Nanobody variants against the bleomycin resistance protein

Target, the bleomycin resistance protein from the Terrabacteria group: MKFNALIPELSVKDIKKSKWFYIEIIGFQLEYERTDDKFAFLSLNGAQIMIEEVNGFWNTGVLEYPFGRGINFQILTNDIQPIVERLIQNEFLLFREPTVNEYKSKHNLIKELEFLVQDPDGYLLRFSQESSS

Starting nanobody, numbered sequentially along the chain: EVQLVESGGRLVRTGGSLRLSCAASGRTDGVNAVGWFRQAPGKEREVVAAINWSFGSTWHADFVKGRFTISRDNAKNTVYLQMNSLKPEDTAVYYCAAIPGQFLKESAFDYWGQGTQVTVSS

A model of the two together, with the target as the first chain:
Amino acid sequence: MKFNALIPELSVKDIKKSKWFYIEIIGFQLEYERTDDKFAFLSLNGAQIMIEEVNGFWNTGVLEYPFGRGINFQILTNDIQPIVERLIQNEFLLFREPTVNEYKSKHNLIKELEFLVQDPDGYLLRFSQESSS
Amino acid sequence: EVQLVESGGRLVRTGGSLRLSCAASGRTDGVNAVGWFRQAPGKEREVVAAINWSFGSTWHADFVKGRFTISRDNAKNTVYLQMNSLKPEDTAVYYCAAIPGQFLKESAFDYWGQGTQVTVSS
């Protein structure tokens, strides 16, 4: 497995709940885990994240919901709809409903269909489906 | 620390309409979502609808989709449940609840109102 140059590690309150959310609901692949450390390495469409149950080691301050304040993780995907459907079916409230955003990039108008959802600890995920014009 | 007060529950006829209100007061800066739950006699409490406090995204249970609409009025710190095409099976105590998160299971909700009775007659 090839590691990305940047791989976020998220402290989570309950590793079992977070694994369920990321793997079963969102559709991340479990690449490997260290069960005794309550740690998992996850990937989706080339994006890589690590999750680890809070143990104090990475606390840069008091951890209160929502975790990861001021950050969002953009995750590019070919099709957001299956993810949205699983989230709604499992009674998750989206942070923001699917919305088309447009922006200029050099010589192109870029359209992104994206939605936002918080994970169980409040980390903000932004799933974007790009379509060029 | 947030306080929730429901109002608007009453007796209505089948096919009728009713609007429930949930006024929020106290510390609302820790509230991410407000939801409506209901509990019919002999049944478990179930989520009906929820709304994101900041962005207004909504979720509705399949059994009320197309009939109930959750909304908010930020100026009044109030969340509404518009209930249309009411059926006898909608008879329940309706509770307003608030959570700091987004997962709509009853156990995730930290703050609850006292409930308001909705009764739908034949």
């Amino acid at each position: 497995m090839k590691f990305n140059a940047l791989i976020p590690e998220l402290s989570v309150k309950d590793i079992k709940k977070s694994k369920w959310f990321y793997i079963e609901i969102i559709g991340f692949q479990l690449e490997y885990e260290r069960t005794d450390d309550k740690f998992a390495f996850l990937s989706l469409n080339g994006a890589q994240i690590m999750i680890e149950e809070v143990n104090g080691f990475w606390n840069t301050g008091v951890l209160e919901y929502p975790f990861g304040r001021g950050i969002n993780f953009q995750i590019l995907t070919n099709d957001i709809q299956p993810i949205v459907e699983r989230l709604i079916q499992n009674e998750f409230l989206l942070f923001r409903e699917p919305t088309v955003n447009e922006y200029k990039s050099k010589h192109n108008l870029i359209k992104e269909l994206e939605f936002l959802v918080q994970d169980p600890d409040g980390y903000l995920l932004r799933f974007s489906q790009e379509s060029s014009s | 620390e947030v306080q929730l007060v429901e109002s608007g529950g009453r007796l209505v006829r089948t096919g009728g309409s009713l609007r429930l209100s949930c006024a929020a007061s106290g510390r609302t800066d820790g509230v991410n979502a407000v939801g409506w739950f209901r509990q019919a006699p002999g049944k478990e409490r179930e989520v009906v609808a929820a709304i994101n406090w900041s962005f207004g995204s909504t979720w509705h249970a399949d059994f009320v989709k197309g009939r109930f609409t959750i909304s908010r009025d930020n100026a009044k710190n109030t969340v509404y449940l518009q209930m249309n095409s009411l059926k006898p099976e909608d008879t329940a105590v309706y509770y307003c609840a608030a959570i700091p998160g987004q997962f709509l299971k009853e156990s995730a909700f930290d703050y609850w109102g006292q409930g308001t009775q909705v009764t739908v007659s034949s």

All structures and changes in binding described here came from computation, not from measurement.

1. The first variant, with valine in place of Ser57 in CDR2 and tryptophan in place of Gln102 in CDR3, was predicted to bind more weakly than the starting nanobody, which served as the template. Both new side chains packed more broadly, but hydrogen bonds to the target's Tyr65 and to the backbone of its Leu94 and Gln118 disappeared. The added packing may not have repaid those polar losses.

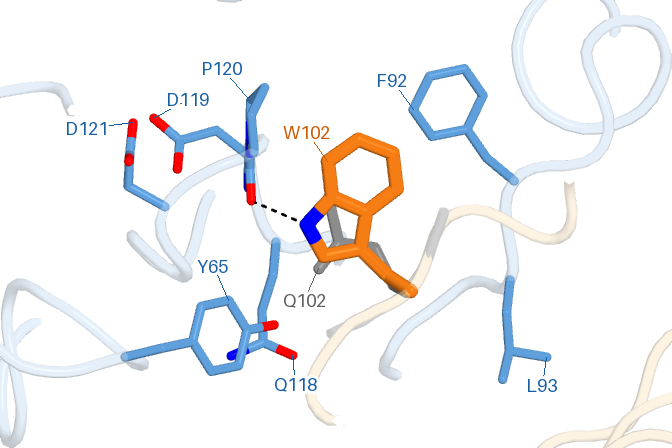
Tryptophan (orange) in place of Gln102 (gray), with target residues in blue, including Tyr65, Leu93, Gln118 and Asp119. The close-ups each come from a single predicted structure, whose polar contacts are dashed; a bond that most other predictions lack is treated as absent in the text.

2. Methionine in place of Asn32 in CDR1, together with tyrosine in place of Asn52 in CDR2, was expected to reduce affinity greatly. In the template, Asn32 hydrogen-bonded to target Tyr65 and Asn52 rested against target Leu93. The variant could not be placed reliably on the target, so its contacts were unknown.

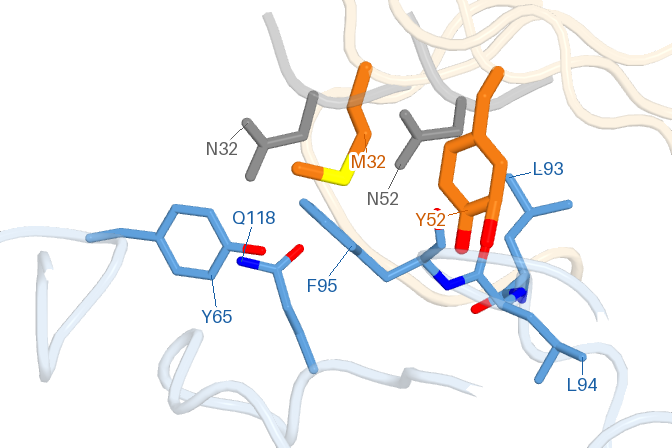
Tyrosine in place of Asn52 and methionine in place of Asn32, with target Tyr65, Leu93 and Phe95.

3. With valine in place of Ala33 in CDR1 and histidine in place of Asn52, the nanobody was predicted to bind much more weakly. Both original residues lay beside target Leu93, although Ala33 only grazed it. Larger side chains may have crowded that spot, but no dependable bound structure emerged to confirm this.

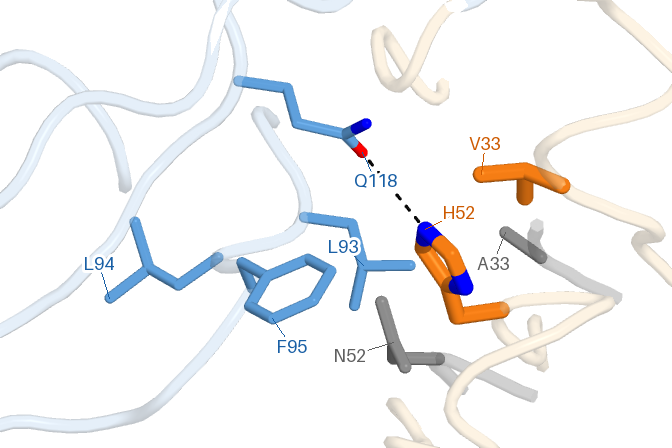
Histidine in place of Asn52 and valine in place of Ala33, with target Leu93, Leu94 and Phe95.

4. Tyrosine in place of Ser57, as a single substitution, was expected to reduce affinity sharply. The serine had hydrogen-bonded to the backbone of target Leu94, and a hydroxyl at the far end of a ring probably could not reproduce that geometry. The variant's binding mode remained uncertain.

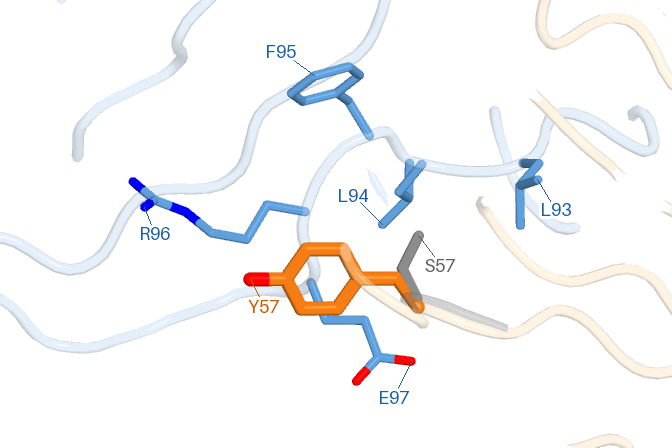
Tyrosine in place of Ser57, overlaid on the template's pose, with target Leu94, Arg96 and Glu97.

5. Aspartate in place of Ser57 was also predicted to make binding far weaker. No trustworthy complex was obtained. Since the serine had touched target Glu97, repulsion between two carboxylates was a plausible contributor.

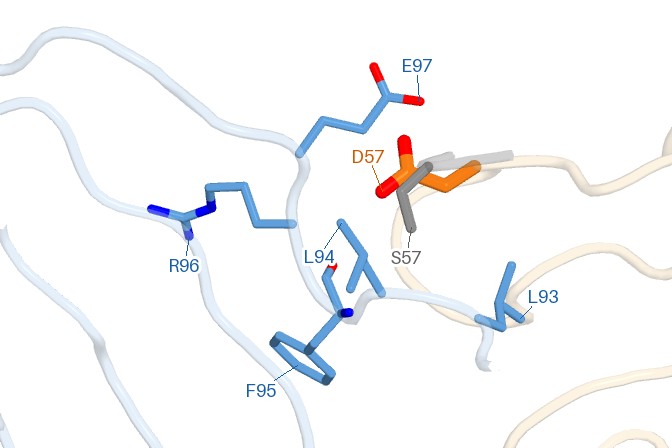
Aspartate in place of Ser57, with target Leu94, Arg96 and Glu97.

6. A variant with methionine in place of both Asn52 and CDR3's Gly101 was predicted to bind much more weakly. The template's Asn52 met target Leu93, while Gly101 just brushed target Tyr65; the methionines could not be positioned with confidence. Each larger residue at position 52 had fared badly, suggesting limited room, although a second substitution was always present.

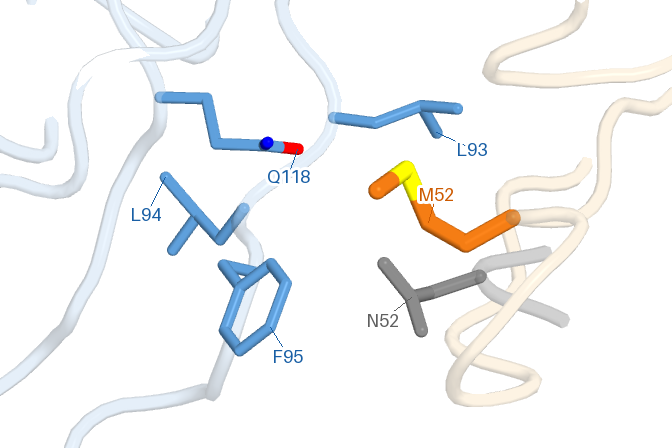
Methionine in place of Asn52, with target Leu93, Phe95 and Gln118.

7. Asparagine in place of Ser57 was expected to reduce affinity greatly. Again no reliable bound arrangement was found. Because asparagine is neutral, charge alone could not explain the losses at this position, and serine's short reach to the target's Leu94 backbone may have been hard to imitate.

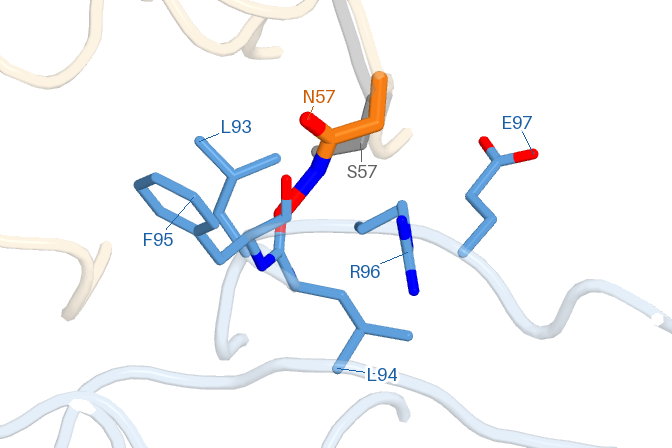
Asparagine in place of Ser57, with the target segment from Leu93 to Glu97.

8. Leucine in place of Ser57, with histidine in place of Leu104 in CDR3, left predicted affinity about unchanged, and the template was retained. Leu57 traded the hydrogen bond for packing against target Leu94, Arg96 and Glu97. His104 gave up contacts with target Glu91 and Leu93, instead bonding to the backbone of target Asn90 and leaning on Phe92, while the binder's Trp59 lost hold of target Ile88. The new contacts may have offset the losses, so position 57 did not appear to be governed by size alone.

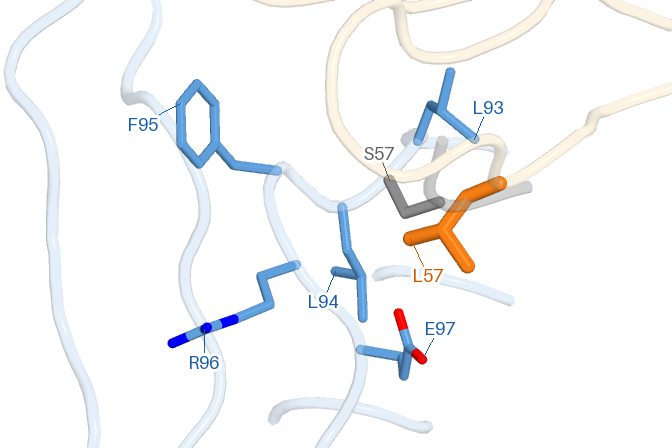
Leucine in place of Ser57, with target Leu94, Arg96 and Glu97.

9. Glutamate in place of Ala108 in CDR3 was expected to enhance affinity, and this variant became the template. Alanine had made no consistent contact with the target, whereas glutamate formed a salt bridge with Lys17 on a target helix. The longer, negatively charged side chain apparently added an interaction without costing another.

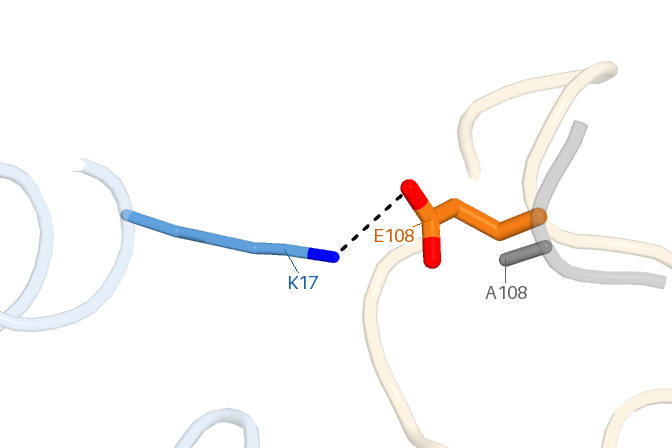
Glutamate in place of Ala108, with target Lys17.

10. With threonine in place of Phe55 in CDR2 and tyrosine in place of Phe103 in CDR3, the nanobody was predicted to bind much more tightly, and both substitutions entered the template. Thr55 still packed against target Phe95 and added a hydrogen bond to its backbone, which a phenylalanine side chain cannot make. Tyr103 preserved the aromatic contacts with target Trp20 and Phe92. Some packing by the binder's Ser57 and Pro100 was lost. The new hydrogen bond offered one explanation for the gain, but neither substitution was tested alone.

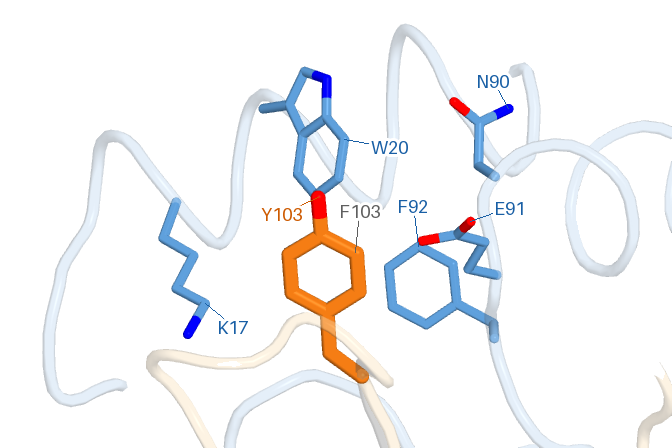
Tyrosine in place of Phe103, with target Lys17, Trp20 and Phe92.

11. Arginine in place of Thr58 in CDR2 and asparagine in place of Pro100 in CDR3 were together expected to enhance affinity, and were carried into the template. Arg58 kept the main-chain hydrogen bond to target Glu97 but lacked threonine's side-chain bond. Asn100 packed against target Tyr65, where proline had bonded through its backbone. Elsewhere, the binder's Asn32 and Gln102 gained packing against target Tyr65 and Phe92, respectively, while Asn52 left target Leu93 and Gln102 lost its bond to Tyr65. These mixed changes did not clearly explain the improvement.

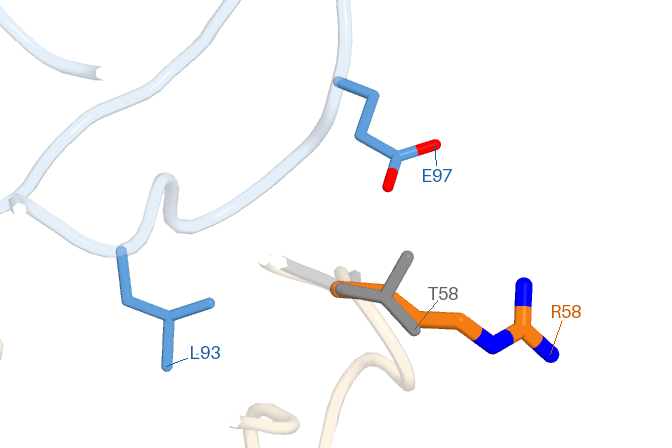
Arginine in place of Thr58, with target Leu93 and Glu97.

12. A CDR2 variant with valine in place of Ile51 and leucine in place of Trp59 was predicted to bind more weakly than the template. Position 51 scarcely reached target Leu93 with either residue. Leu59 still touched target Glu91 but lost tryptophan's packing against target Ile88 and the hydrogen bond to its backbone. Leucine lacks both the indole's breadth and its hydrogen-bond donor, which may have mattered, though the two effects were not separated.

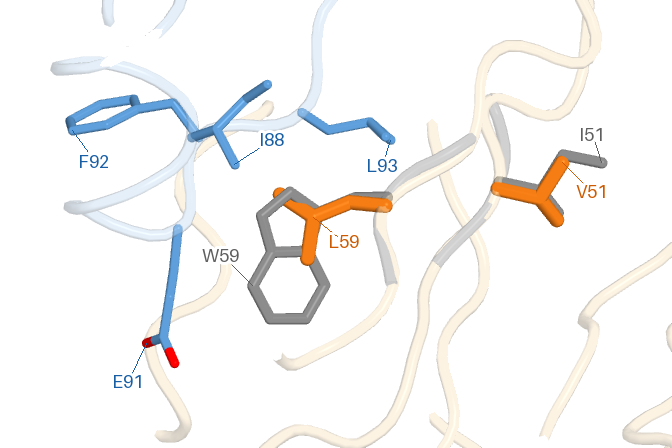
Leucine in place of Trp59 and valine in place of Ile51, with target Ile88, Glu91 and Leu93.

13. Serine in place of Asn100, combined with valine in place of Leu104, was expected to reduce affinity greatly. Ser100 made only glancing contact with target Tyr65, and the binder's Asn32 also stopped packing there. Val104 kept the main-chain hydrogen bond with target Glu91 but no longer reached target Leu93. Shortening both side chains probably loosened the fit.

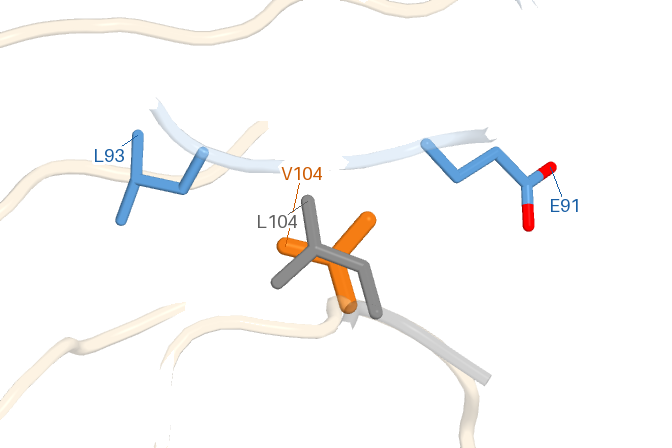
Valine in place of Leu104, with target Glu91 and Leu93.

14. With aspartate in place of Tyr103 and valine in place of Leu104, binding was predicted to be far weaker. Asp103 lost the ring's packing against target Trp20 and Phe92, an aromatic surface likely ill suited to a small charged group. Val104 again missed target Leu93, and the binder's Lys105 exchanged its salt bridge with target Glu91 for a hydrogen bond to the backbone of target Asn90.

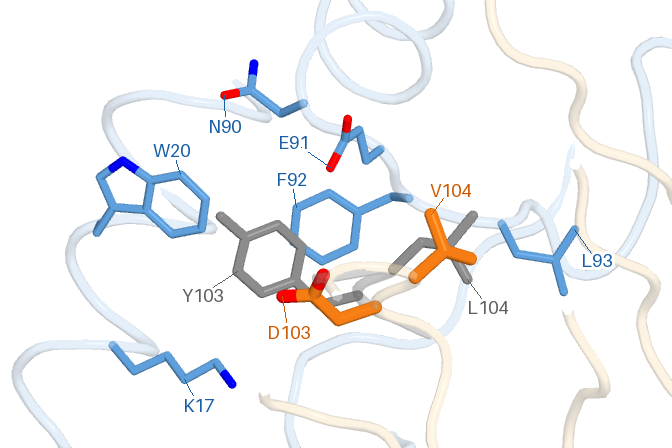
Aspartate in place of Tyr103 and valine in place of Leu104, with target Trp20, Glu91, Phe92 and Leu93.

15. Valine in place of Leu104, on its own, was expected to reduce affinity sharply, so it could have accounted for much of the previous two losses. Packing against target Leu93 vanished, and the binder's Gln102 lost its contact with target Phe92 and its bonds to the backbone of target Gln118 and Asp119, bonding to the Gln118 side chain instead. The shorter residue may have shifted how the surrounding loop sat.

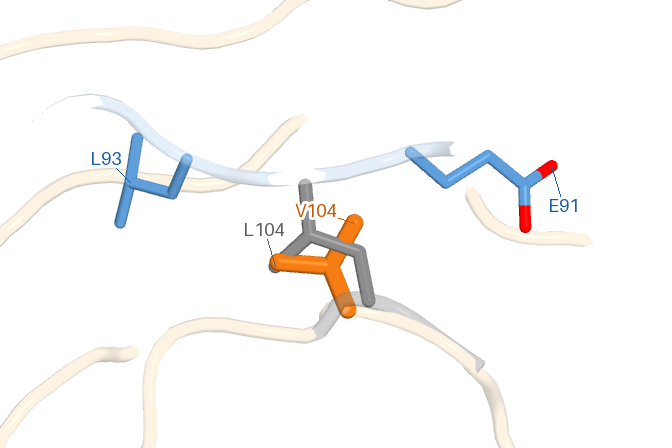
Valine in place of Leu104 as a single substitution, with target Glu91 and Leu93.

16. A variant with serine in place of Gln102 and isoleucine in place of Leu104 was predicted to bind about as tightly as the template, which was kept. Ser102 retained hydrogen bonds with the backbone of target Leu93 and Gln118 but lost Asp119 and Phe92. Ile104 held target Glu91 and, like valine, lacked the Leu93 contact, so that loss alone did not explain valine's penalty. Side-chain volume may have mattered, or Ser102 may have compensated.

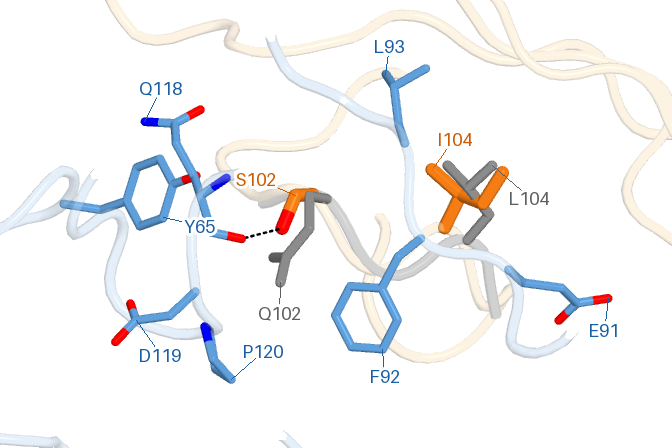
Serine in place of Gln102 and isoleucine in place of Leu104, with target Glu91, Leu93, Gln118 and Asp119.

The best design overall was variant 11, which carried Thr55, Arg58, Asn100, Tyr103 and Glu108 and was predicted to bind much more tightly than the starting nanobody, with a confidently modelled interface.

Its sequence: EVQLVESGGRLVRTGGSLRLSCAASGRTDGVNAVGWFRQAPGKEREVVAAINWSTGSRWHADFVKGRFTISRDNAKNTVYLQMNSLKPEDTAVYYCAAINGQYLKESEFDYWGQGTQVTVSS

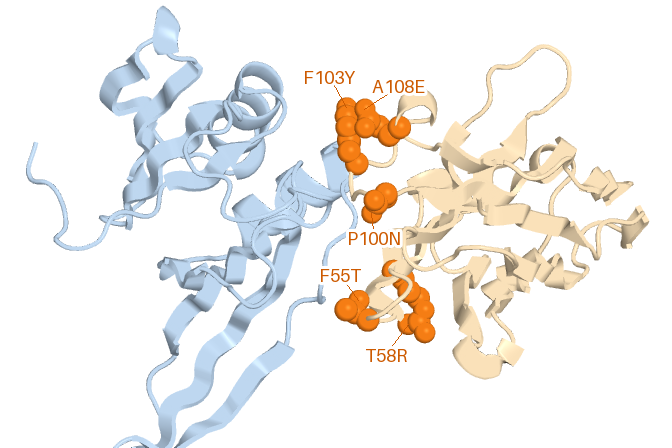
The whole final complex, with the target in pale blue, the nanobody in pale orange and the side chains that differ from the start as orange spheres.

The predictions favored a binder that gripped the target's loop from Glu91 to Glu97 through backbone hydrogen bonds and close packing. In CDR3, they favored a polar residue at 102 reaching the backbone of target Gln118, an aromatic ring at 103 against target Trp20 and Phe92, and leucine at 104, where isoleucine and histidine were tolerated in paired substitutions. The binder's Lys105 and Glu108 complemented the charges of target Glu91 and Lys17, while its Asn32 and Asn100 lay against target Tyr65. In CDR2, the preferred pattern was small hydroxyl residues at 55 and 57 bonding to the target backbone, the main chain at 58 meeting target Glu97, and tryptophan at 59 reaching target Ile88.

The predictions argued most directly against valine at 104 and tyrosine, aspartate or asparagine at 57. On the less certain evidence of paired substitutions, they also disfavored larger residues at 52, leucine at 59, tryptophan at 102 and aspartate at 103.